Minibinder design review: Immunity MXAN-0049 protein domain-containing protein

The target is the Immunity MXAN-0049 protein domain-containing protein from Stappiaceae.

Target sequence: MYAGRAVKPQHIPTKVQWSSKRYLPPDIFQSAGLIFVSDAFKDIIERHEPGVHQFFPVEVAFKDGSFARRMYFFNICNRLDTMDRERATAELIKEIAFEPRTGTFVFSRAKIGSAHAWVDKHVHYGQFFSSQVVDDFKRAGLTGLVVQPYAAL

Starting binder sequence: VYRLQSDNYVSILKAEEDKDNIYAKFKVIFRKSKKEYLISVKYDKKKDLIYVKDIKTKKEKVYKRSELPYLYNLLEEATFLYVDNKYKD

The two are predicted to dock like this:
Amino acid sequence: MYAGRAVKPQHIPTKVQWSSKRYLPPDIFQSAGLIFVSDAFKDIIERHEPGVHQFFPVEVAFKDGSFARRMYFFNICNRLDTMDRERATAELIKEIAFEPRTGTFVFSRAKIGSAHAWVDKHVHYGQFFSSQVVDDFKRAGLTGLVVQPYAAL
Amino acid sequence: VYRLQSDNYVSILKAEEDKDNIYAKFKVIFRKSKKEYLISVKYDKKKDLIYVKDIKTKKEKVYKRSELPYLYNLLEEATFLYVDNKYKD
């Protein structure tokens, strides 16, 4: 789970196992709550927010331990409070908003500002990307990004 | 804006706290298989231990807080670690 804060390198894995024996890991995947990205996705993020986030080199292995792909552990280093509390219908439990059974999250464009990748301090697994990042990812033909759109007003 | 989706969804069903413990129940839904798991989590504040239990199978795993990668969403981290290990093995 990411806090949206920088982490020290000594706790970062340098080798991770991918869940398949046959298919290469996509340009983004998650394991144990950690985000791993390809060079191409790293370049997209760095183009929008150079020097803001952390990327640590990792070797990704197939399930049998053989080499699959060089990637990066991607740590988002921007922690924001972006929810529109007046328009959102999400319930908070201990200051954490979870995906509601009824209603949805709504975010404030003013609170987001110019951010392109951030963690929302109140949303469970609340890692967010701007539309520009997602559009660039799709335009580049990259794989593995699964996102849910939300309104930002 | 776009929220990154994990390989599974987590929905909190219940949360309670007393003097000694924090309790939560989660539903975890895997995106591809659509399998659902009901997970009960207890954090013992005095022992600094997290108990993660599959409600249906009654199988339980205990974690020390030091075994979790990041310590700011403790119950959710323990839940995901349990579920990920179940699927990756």

Every structure and every judgment of binding here comes from prediction, and none from measurement.

In step 1, giving the binder Y72F is predicted to make no real difference to binding. The position lies in the binder's helix. With either tyrosine or phenylalanine there, the binder cannot be placed reliably on the target, so there are no contacts to compare. The starting design remains the parent sequence.

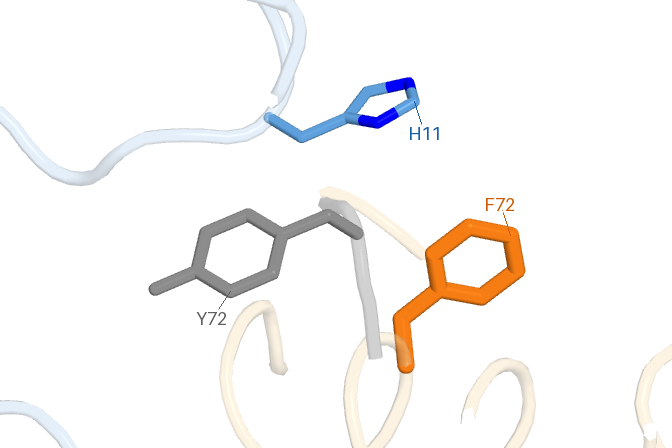
Y72F is shown near target His11, with the old side chain in gray, the new one in orange and the target in blue. In every panel, a dashed line is a polar contact in that particular model; some don't hold up in repeat predictions, and the text doesn't count them.

In step 2, the predicted affinity with Y23F and F80Y roughly equals that of the parent sequence. The pair removes a hydroxyl from the binder's third strand and adds one to its helix. The binding mode stays uncertain, and neither mutation is kept.

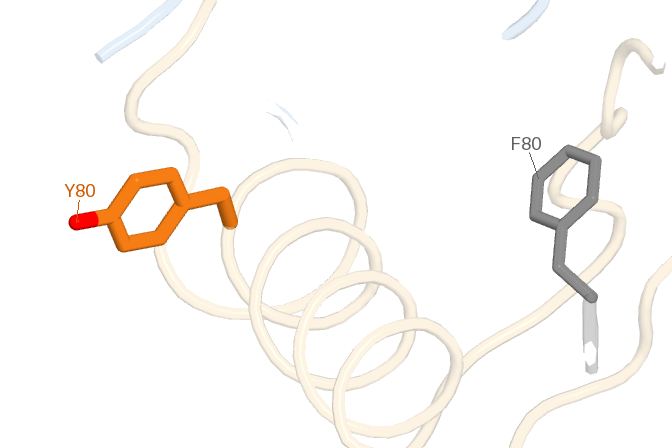
F80Y is shown, with no target residue near enough to be drawn.

Under D7H and S11L, in step 3, modelled binding is essentially unaffected. A binder loop loses a negative charge and the second strand gains a hydrophobic side chain, but no dependable interface emerges. The parent sequence stands.

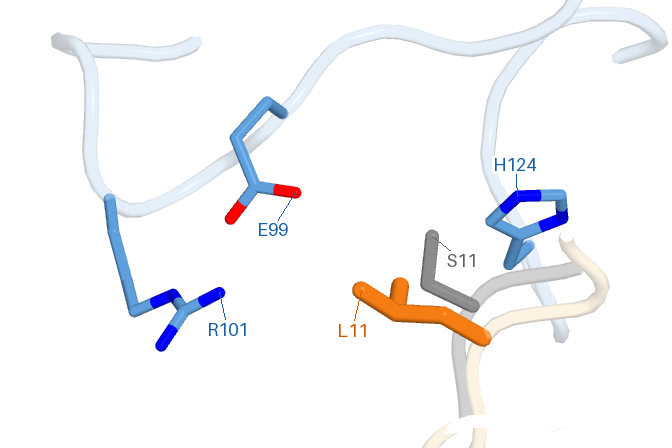
S11L is shown with target Glu99, Arg101 and His124.

Step 4 compares R3K, R31Q and Y72T with the parent sequence, and the computed outcome is flat. The binder keeps a positive charge in its first strand, loses one in a loop and gives up a ring in its helix. Its placement is still unresolved, and the mutations are dropped.

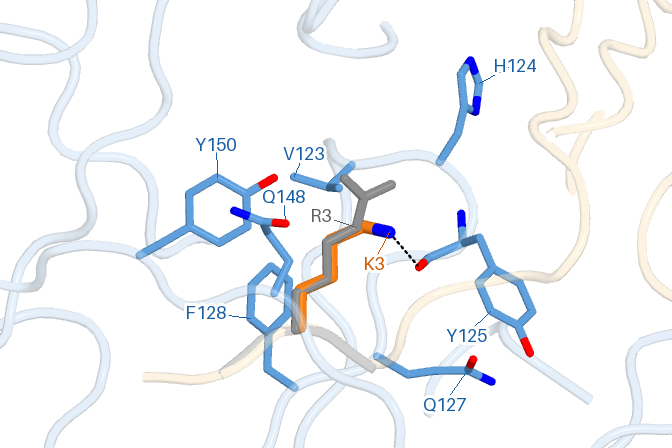
R3K is shown with target His124, Phe128, Gln148 and Tyr150.

Step 5 brings S6R, Y70F and K86E, and my read of the prediction is a probable gain in affinity. The binder now has a credible position on the target. Its Arg6 reaches from a loop to hydrogen bond with target Gln30, Gln127 and the backbone of Gly33. Its Phe70, in the helix, rests against target Tyr2, Gly33 and Tyr125, while its Glu86 forms salt bridges with target Arg79 and Lys121.

Each change has a plausible benefit. Arginine offers more reach and more hydrogen bond donors than serine, phenylalanine has no hydroxyl to bury, and glutamate complements a basic patch that would tend to repel lysine. Because they arrive together, the credit is shared. All three enter the parent sequence.

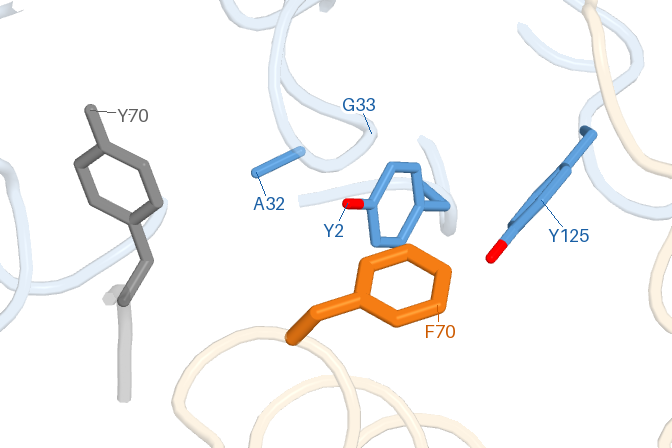
Y70F is shown with target Tyr2, Ala32, Gly33 and Tyr125.

For Y2F, R3S and Y72F, in step 6, the model expects binding to hold. Binder Phe2 meets target Ser131, Val134, Val147 and Pro149, just as the tyrosine does. Binder Ser3 gives up the arginine's hydrogen bond to the target His124 backbone and its contact with Tyr150, while binder Phe72 picks up target His11. The first strand's backbone bonds to target Phe129 and Gln148 survive, which may explain the tolerance, although the one from binder Leu4 to target Gln127 is lost. Nothing is carried forward.

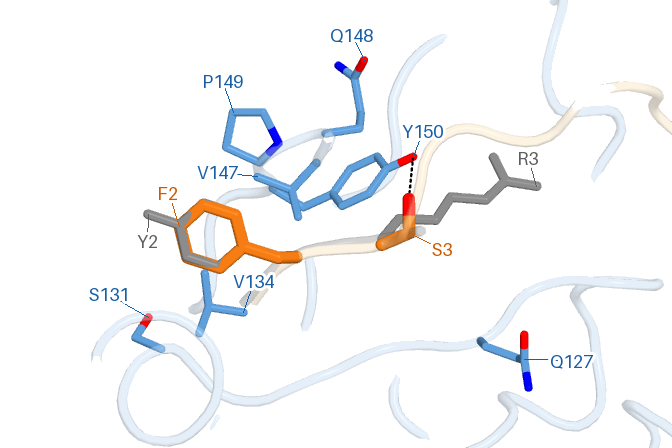
Y2F and R3S are shown with target Val134, Val147, Gln148, Pro149 and Tyr150.

If the binder is given S11N, as in step 7, it is expected to bind much as before. The serine only grazes target Glu99, Pro100 and His124, and the asparagine only grazes Phe98 and Glu99. Some neighboring contacts lapse, including a salt bridge from binder Lys27 to target Glu99, suggesting that this edge of the interface bears little load. The serine stays.

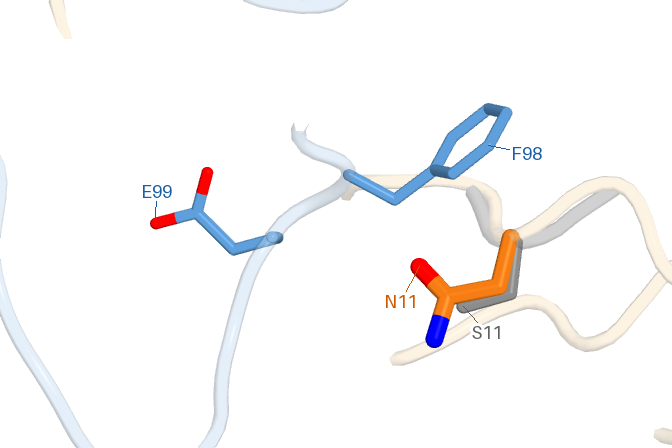
S11N is shown with target Phe98 and Glu99.

In step 8, the computed affinity with D7Y, F70W and L81H trails that of the parent sequence. Beforehand, binder Asp7 and Leu81 make only glancing contact, whereas Phe70 is seated against target Tyr2, Gly33 and Tyr125. Afterward, the binder has no reliable placement. Tryptophan may be too bulky for that seat, but the other mutations could also be responsible. All are discarded.

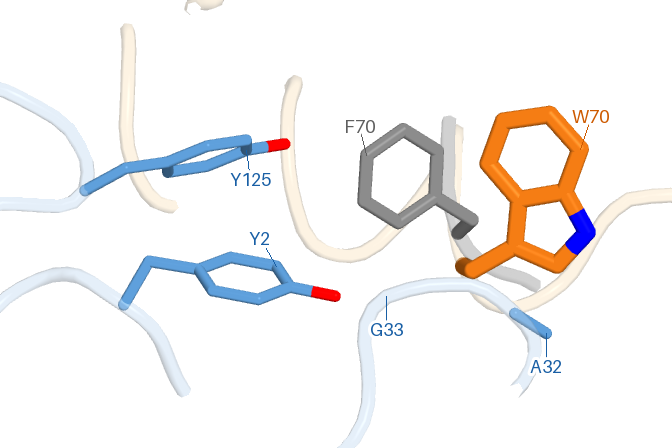
F70W is shown with target Tyr2, Ala32, Gly33 and Tyr125.

Under R65K, in step 9, predicted binding is worse. Both side chains are positive, and both merely brush target His11 from a binder loop. The salt bridge from binder Lys27 to target Glu99 disappears, but it also does so in step 7 without a penalty, so the contacts do not explain this result. The arginine is retained.

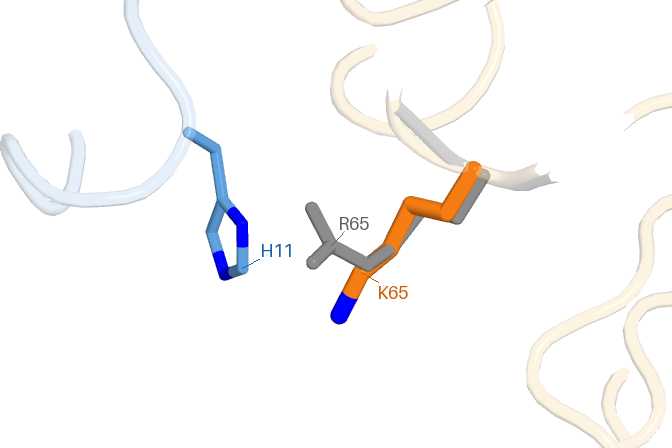
R65K is shown with target His11.

Step 10 sets Q5P and F70Y against the parent sequence, and the computed outcome is negative for binding. Binder Gln5 uses its backbone to hydrogen bond with target Gln30 and Val146, and proline, which is rigid and lacks an amide hydrogen, could disturb that arrangement. F70Y also restores the starting hydroxyl to the ring beside target Gly33 and Tyr125. The variant loses its defined binding mode, and either mutation could be the cause. Neither is kept.

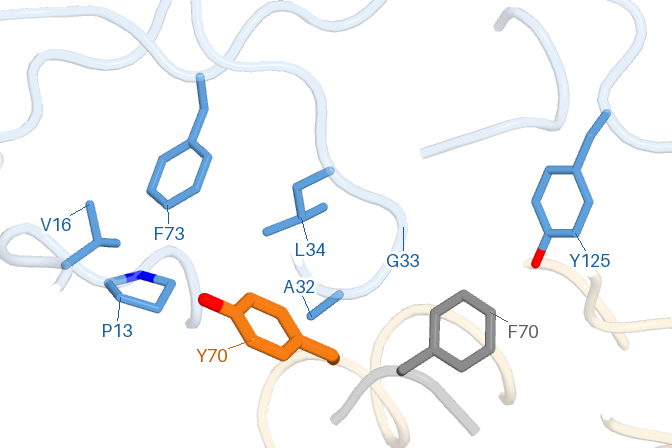
F70Y is shown with target Pro13, Ala32, Gly33, Leu34 and Tyr125.

Step 11 brings Q5A, V10L and E77A, which I read as a probable loss in predicted affinity. In the parent sequence, Gln5 lies against target Val146, Val10 against target Tyr125, and Glu77 against target Tyr2 and Ala3. The alanines shorten side chains that touch the target, and leucine changes the shape of another. No trustworthy complex remains to show which matters most, and the set is dropped.

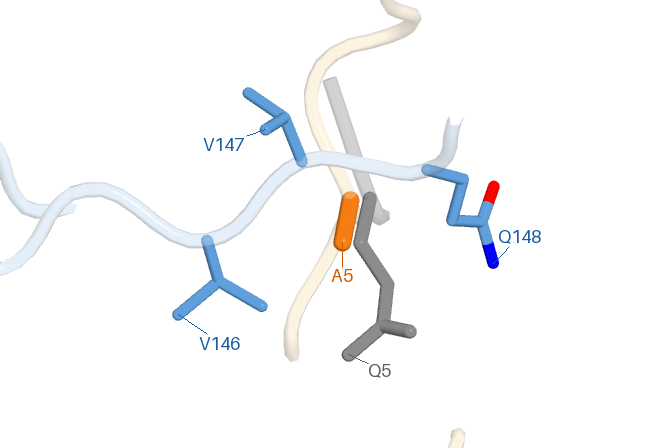
Q5A is shown with target Val146, Val147 and Gln148.

For N73I, in step 12, the model expects binding to rise. Asparagine at this binder helix position touches only target Met1, while isoleucine also reaches target Ile12 and Phe73. The likely reason for the gain is that a nonpolar side chain suits this hydrophobic patch better than an amide. Elsewhere, binder Asn8, Tyr9 and Val10 gain interactions with target Tyr125, as some contacts to target Glu99, Arg101 and His124 fall away. The improvement belongs to this mutation alone, and it joins the parent sequence.

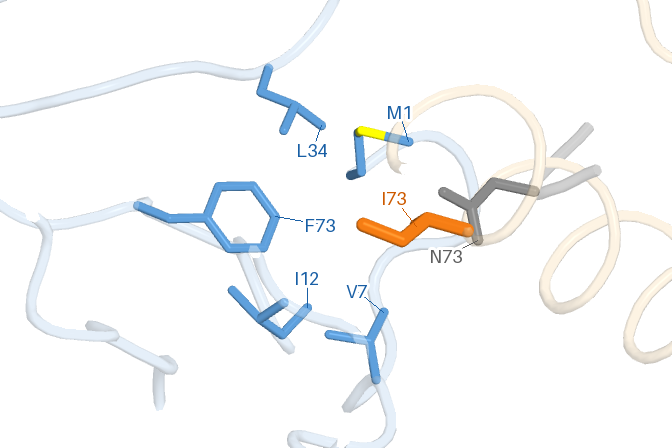
N73I is shown with target Met1, Val7, Ile12, Leu34 and Phe73.

Given L81F and Y82F, in step 13, the binder is predicted to hold the target less well. Its Phe81 leans on target Arg79, which the leucine hardly reaches, but its Phe82 loses the tyrosine's contact with target Ile96. Binder Ile73 also parts from target Met1, binder Phe80 from target Arg79, and binder Glu86 from target Lys121. The new ring contact apparently does not repay these losses, and the pair is rejected.

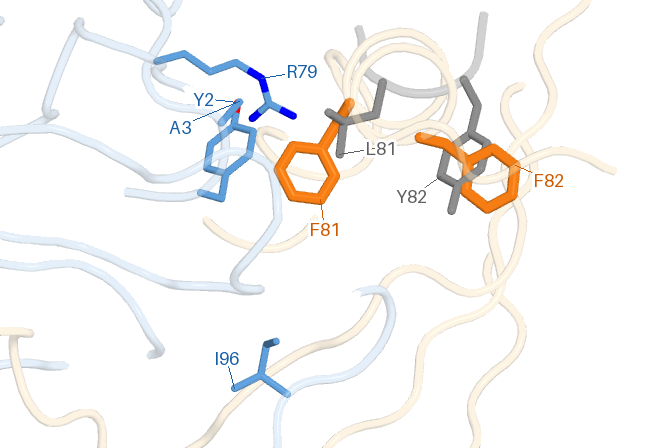
L81F and Y82F are shown with target Tyr2, Ala3, Arg79 and Ile96.

In step 14, the predicted affinity with Y2D, V10P and Y72L falls far short of the parent sequence's. Binder Asp2 keeps the backbone bond to target Phe129, but loses the ring's contacts with Ser131 and Pro149 and puts a charge beside Val134 and Val147, which is probably costly. Binder Pro10 loses the valine's contact with target Tyr2 and may distort the second strand, while Leu72 still touches target His11. Binder Arg6 also loses its hydrogen bond to target Gln30. The damage cannot be assigned to one mutation, and none is kept.

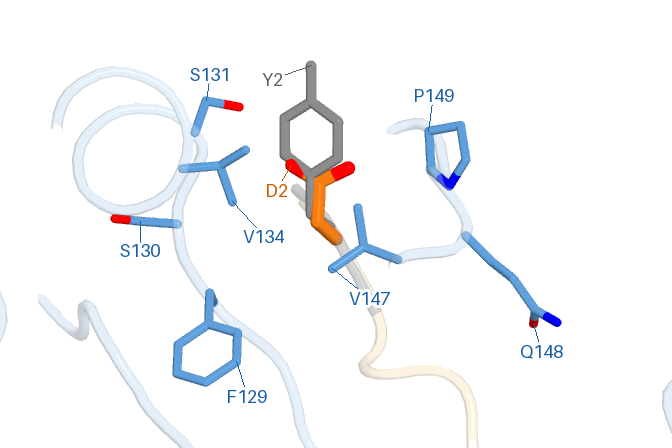
Y2D is shown with target Phe129, Ser131, Val134, Val147 and Pro149.

Under R6W and Y72H, in step 15, modelled binding is weaker. Binder Trp6 spreads onto target Met1 and Leu34 and still hydrogen bonds with Gln127, but lacks the arginine's bonds to Gln30 and the Gly33 backbone. Binder His72 preserves the contact with target His11, while binder Ile73 loses target Met1. Broader packing seems a poor substitute for the arginine's polar network, although Y72H may contribute. The parent sequence is unchanged.

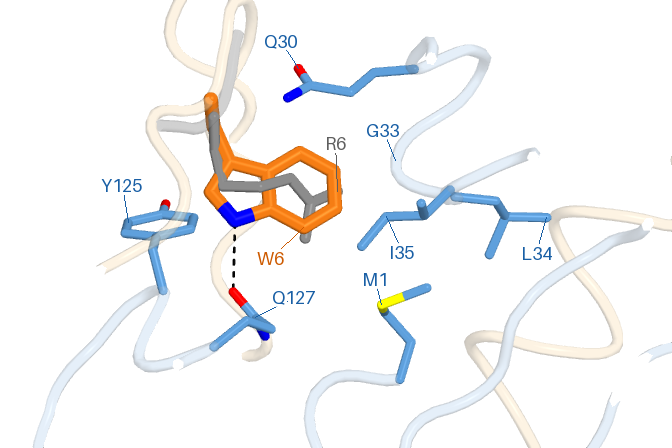
R6W is shown with target Met1, Gln30, Gly33, Leu34 and Gln127.

Step 16 compares E17K and F80Y with the parent sequence, and the computed outcome is positive for binding. Binder position 17 reverses its charge, with no lasting target contact before or after. Binder Tyr80 touches only target Arg5, whereas the phenylalanine also touches Ala3 and Arg79. These local contacts do not explain the gain, which may be indirect: binder Arg6, Ser11 and Ile12 gain interactions with target Tyr125, His124 and Tyr2 respectively, though binder Asn8 and Val10 lose hydrogen bonds to target Tyr125. Both mutations are carried forward.

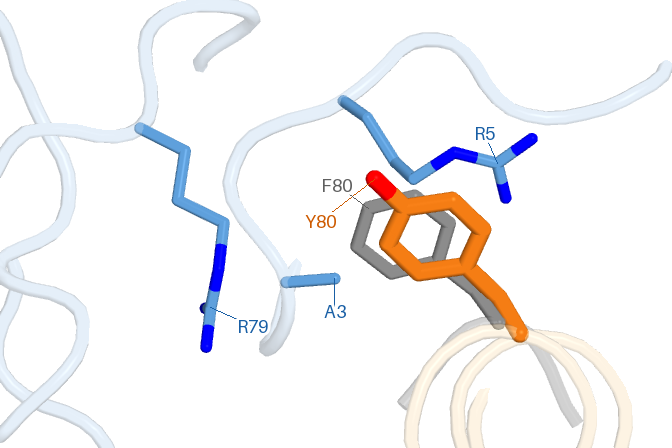
F80Y is shown with target Ala3, Arg5 and Arg79.

Step 17 brings L74F and E77D, and my read is a large loss in predicted affinity. Binder Glu77 hydrogen bonds to the backbone of target Met1, Tyr2 and Ala3 and packs against each. Aspartate, a carbon shorter, loses the bond to Ala3 and packs only against Tyr2. Binder Phe74 meanwhile trades the leucine's contact with target Met1 for one with Gly33. Shorter reach, added bulk or both probably spoil the fit around the target's N-terminus, and neither mutation is kept.

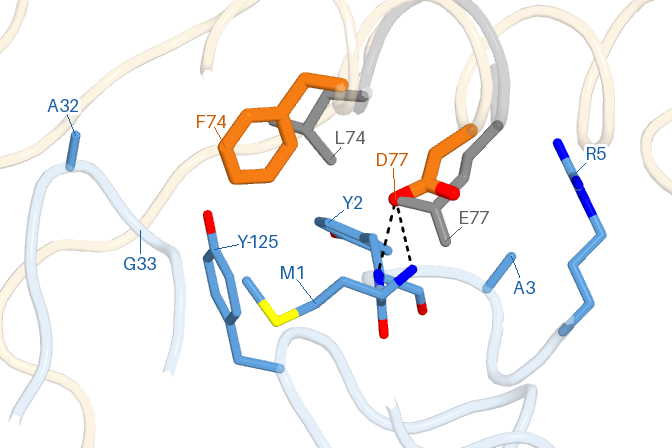
L74F and E77D are shown with target Met1, Tyr2, Ala3 and Gly33.

The best design overall is that of step 16, carrying S6R, E17K, Y70F, N73I, F80Y and K86E. It is predicted to bind far better than the starting design, through a confidently modelled interface.

Final binder sequence: VYRLQRDNYVSILKAEKDKDNIYAKFKVIFRKSKKEYLISVKYDKKKDLIYVKDIKTKKEKVYKRSELPFLYILLEEATYLYVDNEYKD

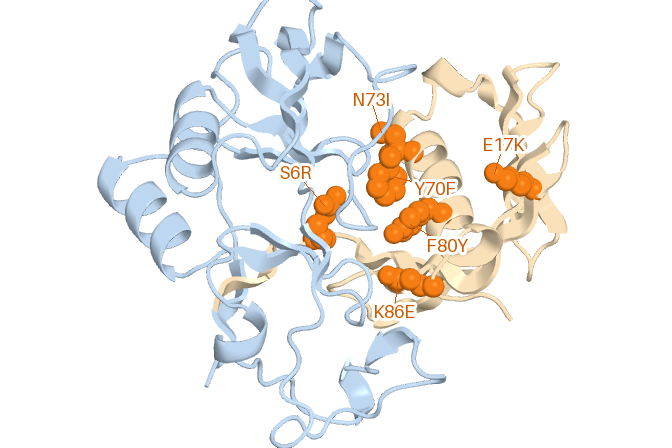
The final complex is shown with the target in pale blue, the binder in pale orange and the side chains that differ from the start as orange spheres.

The predictions favor a binder whose first strand and adjoining loop make backbone hydrogen bonds with target Gln127, Phe129, Val146, Gln148 and Tyr150. Binder position 2 appears to want an aromatic ring, tyrosine or phenylalanine, against target Val134, Val147 and Pro149, while position 3 seems more forgiving. In the loop, the favored residues are Gln5 and Arg6, with the arginine linking target Gln30, Gly33, Tyr125 and Gln127.

They also favor a helix fitted closely around the target's N-terminus. Binder Phe70, Ile73 and Leu74 supply nonpolar surface around target Met1, and binder Glu77 has the length to bond with the target backbone as far as Ala3. Of these, Ile73 has the cleanest support, since its gain is seen in isolation. Beyond the helix, an acidic residue at binder position 86 complements target Arg79. Binder Arg65 and the pair Lys17 and Tyr80 are worth keeping, although the reasons are unclear.

The predictions argue against aspartate at binder position 2, proline at 5 or 10, tryptophan at 6, larger rings at 70, phenylalanine at 74, a shorter side chain at 77, and phenylalanines together at 81 and 82. Each of these cautions comes from mutations made in combination, so each remains an inference.